# Fitting a nanobody to L-ornithine N(alpha)-acyltransferase

How does a protein grip a surface that is both oily and charged? On L-ornithine N(alpha)-acyltransferase from Rhodobacterales, the site in question is largely helical, with aromatic and aliphatic side chains lying among charged ones. A binder must cover the nonpolar parts without stranding a charge away from water.

The target sequence: MLDKYNFDNFTVRLACDLEEIKAAQRLRYDVFIDEMGANPDFVNHNARLEIDKVDDYCDHLLLIDNNKLEKNMGVVGVYRLLPDHKLPSFSDYYSHEEYDLKNLKASGKKIMELSRSCVHKSYRGGTALTYLWAGLSKYVEYNKIEILFGVASFHGTDPSKIASPLSLLYYKYLAPSDLMVNAKSPNKQRMDLVDLHKIDRVEATKQIPSLIKAYLRIGGFVGKDAYIDRAFNTIDVCMVLDLERANLKRLSAYKKENYFND

The starting nanobody (VHH): QVQLVESGGGLVQAGGSLRLSCAASRSDGLIIRMGWYRQAPGKQRELVADIDINGSTNYADSVKGRFTIARDNAKNTAYLQMNSLKPEDTAVYYCNARVAFPVYINLWGQGTQVTVSS

Predicted structure:
Amino acid sequence: MLDKYNFDNFTVRLACDLEEIKAAQRLRYDVFIDEMGANPDFVNHNARLEIDKVDDYCDHLLLIDNNKLEKNMGVVGVYRLLPDHKLPSFSDYYSHEEYDLKNLKASGKKIMELSRSCVHKSYRGGTALTYLWAGLSKYVEYNKIEILFGVASFHGTDPSKIASPLSLLYYKYLAPSDLMVNAKSPNKQRMDLVDLHKIDRVEATKQIPSLIKAYLRIGGFVGKDAYIDRAFNTIDVCMVLDLERANLKRLSAYKKENYFND
Amino acid sequence: QVQLVESGGGLVQAGGSLRLSCAASRSDGLIIRMGWYRQAPGKQRELVADIDINGSTNYADSVKGRFTIARDNAKNTAYLQMNSLKPEDTAVYYCNARVAFPVYINLWGQGTQVTVSS
Repeated sequence: MLDKYNFDNFTVRLACDLEEIKAAQRLRYDVFIDEMGANPDFVNHNARLEIDKVDDYCDHLLLIDNNKLEKNMGVVGVYRLLPDHKLPSFSDYYSHEEYDLKNLKASGKKIMELSRSCVHKSYRGGTALTYLWAGLSKYVEYNKIEILFGVASFHGTDPSKIASPLSLLYYKYLAPSDLMVNAKSPNKQRMDLVDLHKIDRVEATKQIPSLIKAYLRIGGFVGKDAYIDRAFNTIDVCMVLDLERANLKRLSAYKKENYFND
Repeated sequence: QVQLVESGGGLVQAGGSLRLSCAASRSDGLIIRMGWYRQAPGKQRELVADIDINGSTNYADSVKGRFTIARDNAKNTAYLQMNSLKPEDTAVYYCNARVAFPVYINLWGQGTQVTVSS
């Protein structure tokens, strides 16, 4: 896919060279390391680039502020995208380090991992995320992706501070068995920390990050157990979205309202 | 969740006009495209008109020159001006919106009856 979107002073498109990939990696460093206190071993940070080996296989979706090109090439938002056709046989998804993905791989569907999504702090709360979503949607449609998955994060490593939202995710949004992903030991963290009837659902929902809520609203699920990522200072859940199931669920609600398009 | 609120249908004599409105109740995602489909009894649902976020329009051949679609992005609202109505235009008109949230989803309105008497 070579197409791009322009929205006001923003462009959404894929990185097309190494310097643009580095701009994504600089934004990831600024957000995950500097702002959120990720502490991946106290070894040398001289390059100020947040990198891993999966980067080489991924497409990097950029949100570019065309009014700020002198500052990190204008890159103010990123999504890292790894569809199954770009994954080499000798490698695995980023989520493999945290979750057993065998059920997704065996599904026979085109799957895609999303990871390393972030938006510069000055661009949160506005329309920037919706522009990234438009680019993601175009990518998913063009590549005919059927299942999206990836880890999504709560900040911090103390599960007791997010016991209610974790428990709500477990009780209400757990993936079906054929799409289940399971967190790996030793850092796996059970999610059912509070009985369902004791959860204040309104307050628990407020604690769920907006990215997670967006996927849940359109029919996404969570895998079994959270994962404590001390290097990134997060508690992760694995989101799974099967687009066919999500669409069928919406169509079923539509038929109950007596629409005549079946 | 985003809901589509439709208005503007009714009964009109042939040669008359109607204006349909469709407003999204929320805009958590980006509404890429809005438009109308219609379905007459015993027939398949068909596209009438749509308009994307940039103002680019599509019309069914049967309505070209008679119908005009417009969009107010600030209000997340589309309008279908239907002129020179014919009895063949009688149908339920369904608003549709394509939203990135976080991936493309299609939302449908409940439908608005348009009846054109001869």

Numbering runs sequentially along each chain, with no antibody scheme. All structures and outcomes here are computed predictions, and real binding may differ. Each candidate is compared with the parent sequence, the best design so far, which changes only when a candidate improves on it.

## The loops around the target's Phe7 and Ser137

How should we rate p.Leu30Ile + p.Tyr104Ile: better binder, worse binder, or equivalent? A far worse binder, by prediction. In the parent, Leu30 of CDR1 rests against target Phe7, Thr130 and Tyr131. Tyr104 of CDR3 lies along target Ser137, Lys138 and Glu141 and hydrogen-bonds to target Tyr5. The candidate has no reliable placement, so we cannot tell which isoleucine is responsible.

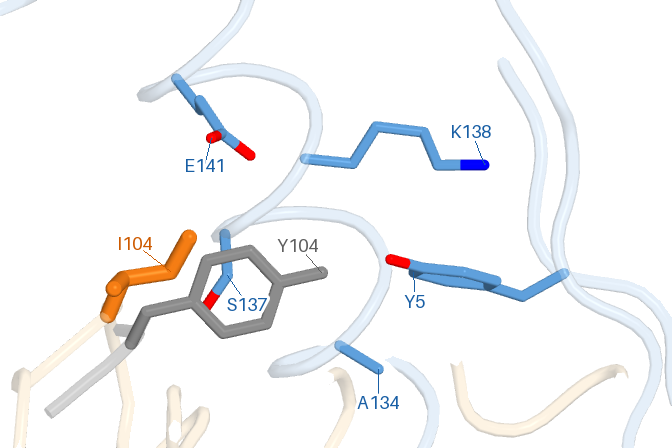
p.Tyr104Ile near target Tyr5, Ser137, Lys138 and Glu141, with the old side chain gray, the new one orange and target residues blue. Here and below, any dashes link polar atoms that lie close in one sampled model; the description keeps to bonds found in a majority of the models.

Would the nanobody bind better or worse after p.Leu30Lys + p.Pro102Tyr? Much worse, the prediction says. The parent's Pro102, in CDR3, nestles among target Trp133, Ala214, Tyr215 and Ile218. Tyrosine may crowd that hollow, and lysine brings charge to Leu30's largely nonpolar surroundings, but no trustworthy complex emerges to test either idea.

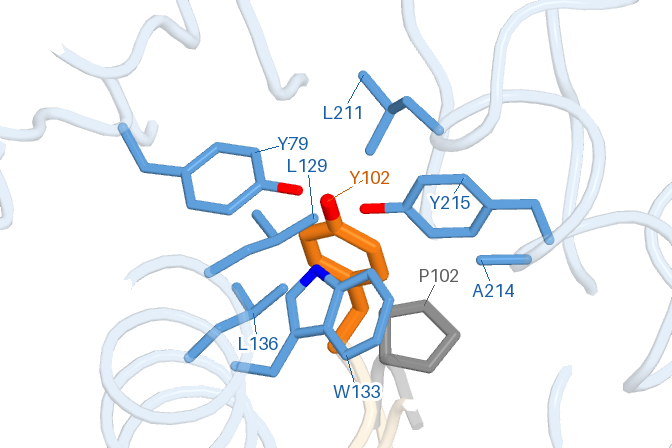
p.Pro102Tyr laid onto the parent's pose, near target Trp133, Leu136, Ala214 and Tyr215.

Does p.Ile53Tyr + p.Tyr104Phe help or harm binding? It is predicted to help. Ile53 in CDR2 has no lasting contact, whereas Tyr53 meets target Phe7 and hydrogen-bonds to target Asp8. Phe104 gives up the bond to target Tyr5 but keeps the ring's packing and the backbone hydrogen bond to target Ser137. The longer reach at 53 may explain the gain, though neither substitution is tested alone. Both enter the parent sequence.

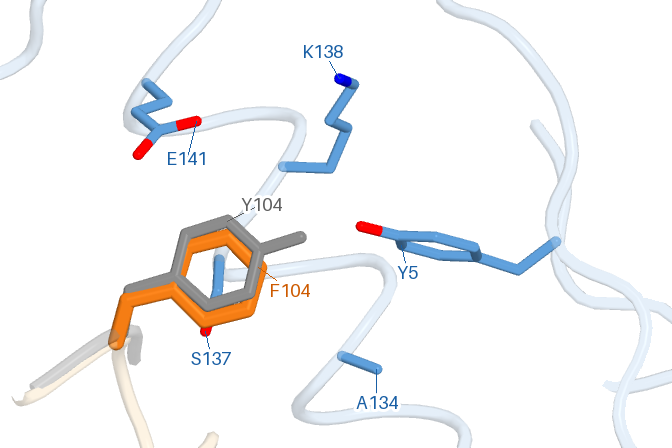
p.Tyr104Phe beside target Tyr5, Ser137, Lys138 and Glu141.

## The CDR3 side chains at 101 and 104

Is p.Phe101Met + p.Phe104Asp better, worse or equivalent? It is expected to bind worse. Phe101 covers target Trp133, Ala214, Arg217 and Ile218, which methionine only grazes. Asp104 finds hydrogen bonds to target Ser137 and Arg250, but loses the ring's packing and puts a negative charge near target Glu141. Repulsion plausibly adds to the cost.

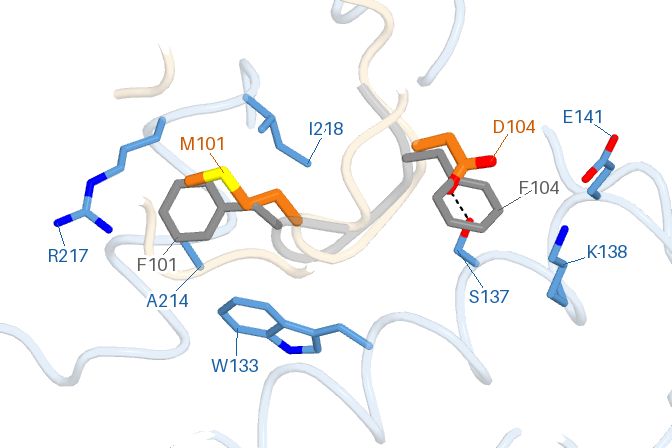
p.Phe101Met + p.Phe104Asp among target Trp133, Ser137, Glu141 and Ile218.

Would binding be better or worse after p.Asp28Arg + p.Phe104Arg? Far worse, as modelled. Asp28 in CDR1 sits lightly against target Arg217, so reversing its charge could cause repulsion. Arg104 might pair with target Glu141, but it replaces a ring and also neighbors target Lys138. With no dependable pose, these remain guesses.

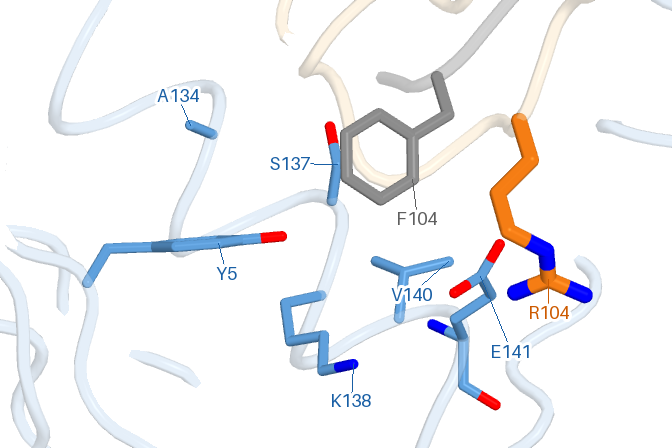
p.Phe104Arg superimposed on the parent's pose, near target Ser137, Lys138 and Glu141.

Plainly, does p.Phe104Leu + p.Leu107Phe help or harm? It harms predicted binding greatly. Leu104 retains the backbone bond to target Ser137 but loses the packing along Ser137, Lys138 and Glu141. Binder position 107 makes no steady contact before or after. This suggests that 104 needs a flat ring as well as hydrophobicity, although an indirect effect from 107 is possible.

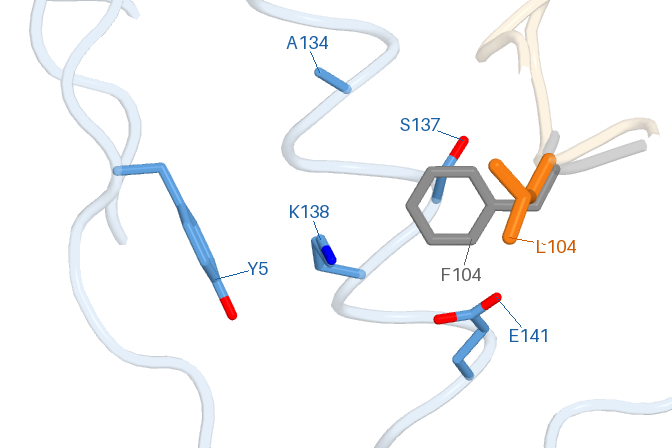
p.Phe104Leu beside target Ser137, Lys138 and Glu141.

Where does p.Phe101Val fall: better, worse or equivalent? About equivalent in predicted binding. Of the ring's partners, valine keeps only target Ile218, while the binder's Val103 gains contact with target Leu148. Apparently a large ring is optional at 101. The parent keeps Phe101.

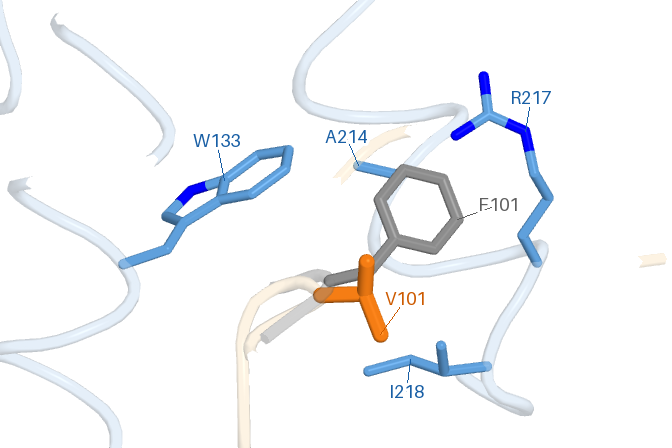
p.Phe101Val near target Trp133, Ala214, Arg217 and Ile218.

## The flanks of the CDR3 tip

Would the nanobody bind better or worse with p.Ile32Val + p.Ala100Thr? Much worse, according to the prediction. Shortening Ile32 in CDR1 loses target Phe7 and leaves only a brush with target Ala134. Thr100 in CDR3 keeps alanine's packing on target Trp133 and Ala134, adding hydrogen bonds to target Ser137 and the Trp133 backbone. Meanwhile, the binder's Tyr53 loses its bond to target Asp8. New hydrogen bonds, it seems, need not repay a looser fit elsewhere.

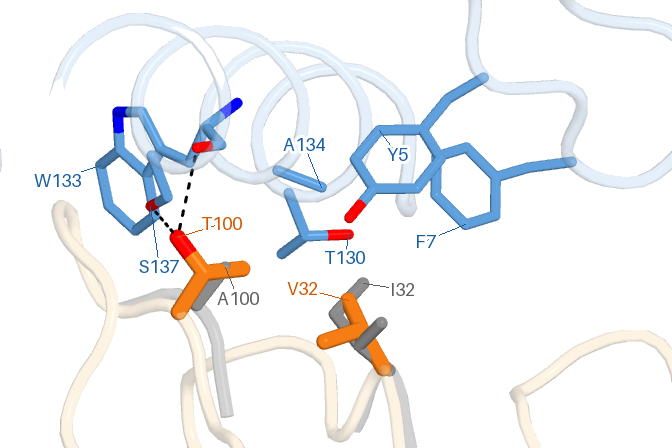
p.Ile32Val + p.Ala100Thr near target Phe7, Trp133, Ala134 and Ser137.

Does p.Arg98Gln + p.Ala100Met help or harm? The predicted harm is large. Arg98 in CDR3 forms a salt bridge with target Glu141, which neutral glutamine cannot reproduce. Methionine may also be too long for alanine's place against the target helix. No credible arrangement is found, so the causes stay entangled.

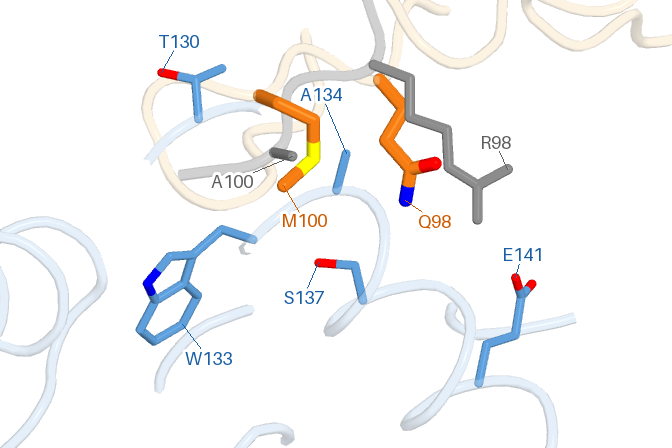
p.Arg98Gln + p.Ala100Met near target Trp133, Ala134, Ser137 and Glu141.

Does p.Arg98Pro + p.Pro102Lys make a better, worse or equivalent binder? A far worse one is predicted, with its position on the target uncertain. Proline removes the charge facing target Glu141 and constrains the backbone, while lysine brings a charge to the nonpolar hollow around binder position 102. Either could be costly.

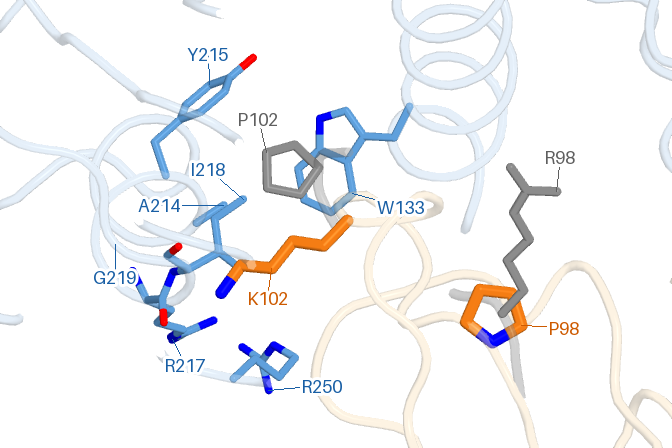
p.Arg98Pro + p.Pro102Lys overlaid on the parent's pose, with target Trp133, Ala214, Tyr215 and Ile218.

Would binding be better or worse after p.Tyr53Met + p.Arg98His? Far worse in the calculation, which settles on no reliable pose. Methionine lacks the ring and hydroxyl that meet target Phe7 and Asp8, and histidine is shorter than arginine and mostly neutral. The salt bridge to target Glu141 looks important, but every replacement of Arg98 has come with another substitution.

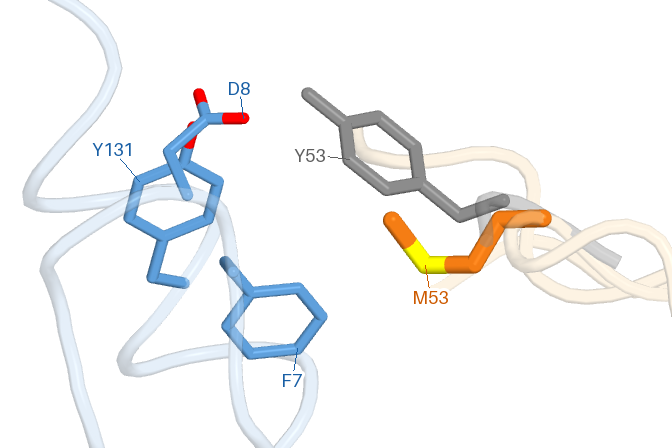
p.Tyr53Met near target Phe7, Asp8 and Tyr131.

Is p.Phe101Gly + p.Ile105Thr a help or a harm? A harm, by prediction. In CDR3, Thr105 still leans on target Arg250, as isoleucine does. Gly101 loses all side-chain packing, and its backbone bonds to target Ser137 while that of the binder's Pro102 lets go. Since valine is tolerated at 101, perhaps the loop needs only a modest side chain there to hold its shape, though Thr105 may share the blame.

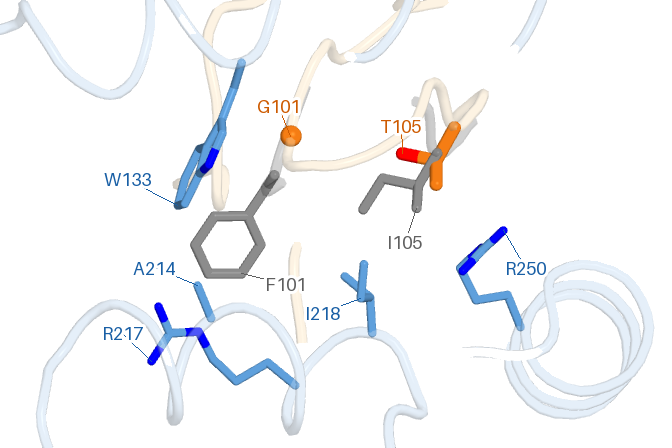
p.Phe101Gly + p.Ile105Thr near target Trp133, Arg217, Ile218 and Arg250.

## The surface beside the target's Lys138

How does p.Ile32Trp compare: better, worse or equivalent? It is predicted to bind better. Isoleucine packs against target Phe7, while tryptophan spans target Tyr5, Phe7 and Lys138. Its broad ring suits aromatic neighbors and lysine's hydrocarbon stem. That coverage apparently outweighs the loss of hydrogen bonds from the binder's Tyr53 and Asn54. Trp32 joins the parent sequence.

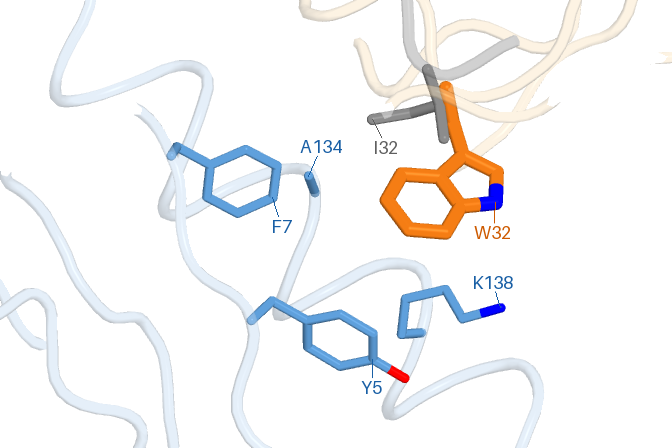
p.Ile32Trp among target Tyr5, Phe7, Ala134 and Lys138.

Would the nanobody bind better or worse after p.Phe104Gly? Far worse, as computed. The backbone bond to target Ser137 survives, but the ring's packing vanishes and the binder shifts. Its Trp32 leaves target Phe7 for Ala134, Ser137 and Glu141, near the vacated space. This lone substitution is our clearest evidence that the side chain at 104 helps seat the nanobody.

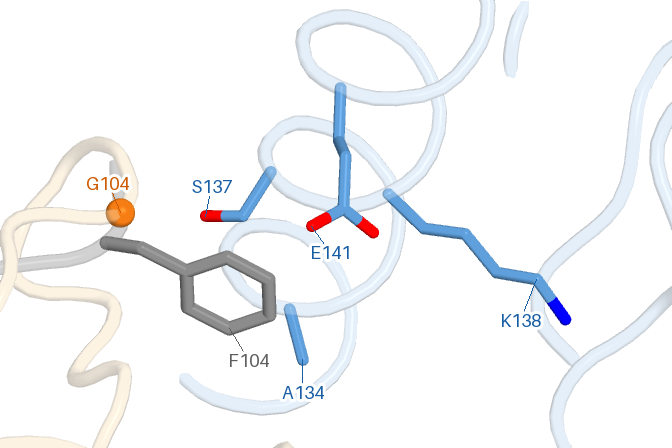
p.Phe104Gly beside target Ala134, Ser137, Lys138 and Glu141.

## The hollow by the target's Trp133, and its outskirts

Does p.Phe101Val + p.Pro102Leu help or harm? It helps, in the prediction. Leu102 keeps proline's contacts and reaches farther, to target Leu136 and Leu211. Val101 retains target Trp133 and trades Arg217 for Ala214 and Ile218, while the binder's Val103 gains a backbone bond to target Ser137. Valine alone made little difference in an earlier parent, which points toward leucine or the pairing. Both substitutions are carried forward.

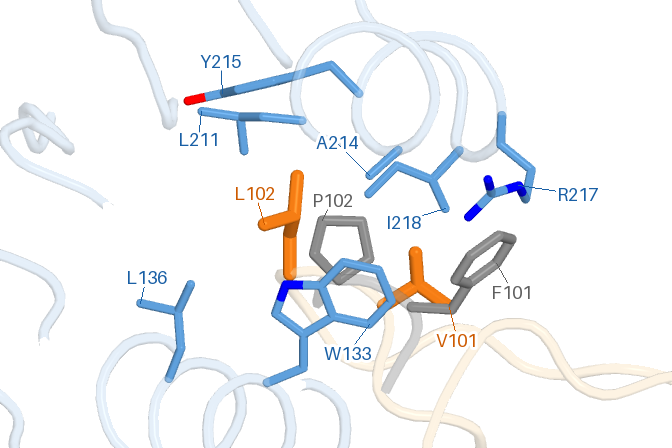
p.Phe101Val + p.Pro102Leu among target Trp133, Leu136, Leu211, Tyr215 and Ile218.

Is p.Asn106Ser better, worse or equivalent? Roughly equivalent, as modelled. Asn106 in CDR3 only skims target Tyr254, and serine skims that residue and target Arg250. A polar exchange at the fringe probably has little to disturb. The parent keeps asparagine.

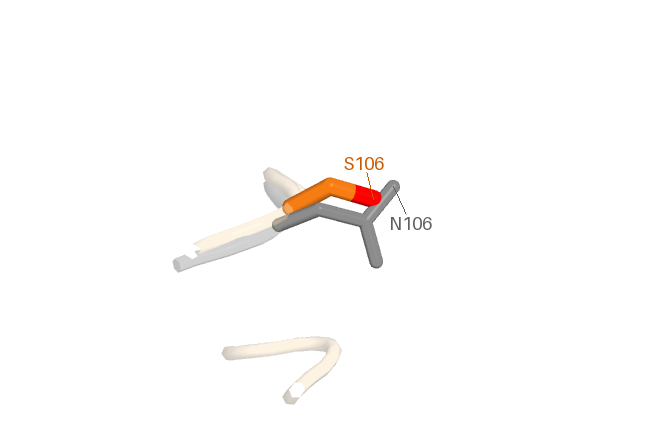
Close-up of p.Asn106Ser, with no target residue near enough to be drawn.

Would binding be better or worse after p.Leu102Ile? Neither, as it is predicted to be similar. Isoleucine holds target Trp133, Ala214, Tyr215 and Ile218 but misses Leu136 and Leu211, while the binder's Val103 picks up target Leu148. Leucine's extra contacts therefore seem dispensable, and a branched aliphatic side chain may be what matters. Leu102 stays.

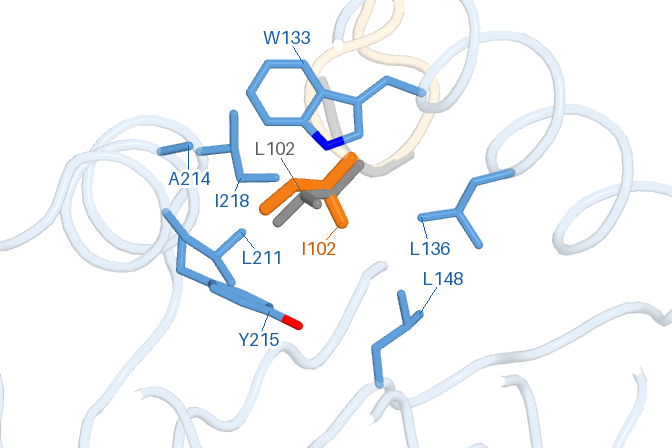
p.Leu102Ile among target Trp133, Leu136, Leu211, Tyr215 and Ile218.

## The whole interface

The best design carries p.Ile32Trp + p.Ile53Tyr + p.Phe101Val + p.Pro102Leu + p.Tyr104Phe. It is predicted to bind far better than the starting nanobody, with a confidently modelled interface.

Its sequence: QVQLVESGGGLVQAGGSLRLSCAASRSDGLIWRMGWYRQAPGKQRELVADIDYNGSTNYADSVKGRFTIARDNAKNTAYLQMNSLKPEDTAVYYCNARVAVLVFINLWGQGTQVTVSS

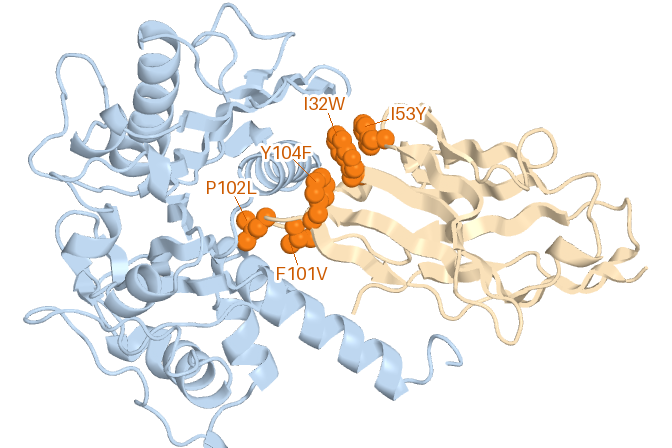
The whole final complex, with the target pale blue, the binder pale orange and side chains that differ from the start as orange spheres.

So what does this target want? The predictions favor a hydrophobic CDR3 tip whose backbone hydrogen-bonds to target Ser137. Binder position 102 suits leucine or isoleucine in the hollow formed by target Trp133, Ala214, Tyr215 and Ile218, with valine sufficient at 101. Position 104 suits an aromatic ring along target Ser137, Lys138 and Glu141. Around target Phe7, the predictions favor tryptophan at binder position 32 and, less certainly, tyrosine at 53.

On evidence from paired substitutions only, they also favor keeping the binder's Leu30, a small Ala100, and the salt bridges from its Arg98 to target Glu141 and its Asp28 to target Arg217. They argue against removing the ring at 104 and, more tentatively, against glycine at 101, charge or a bulky ring at 102, and polar contacts gained at the expense of packing.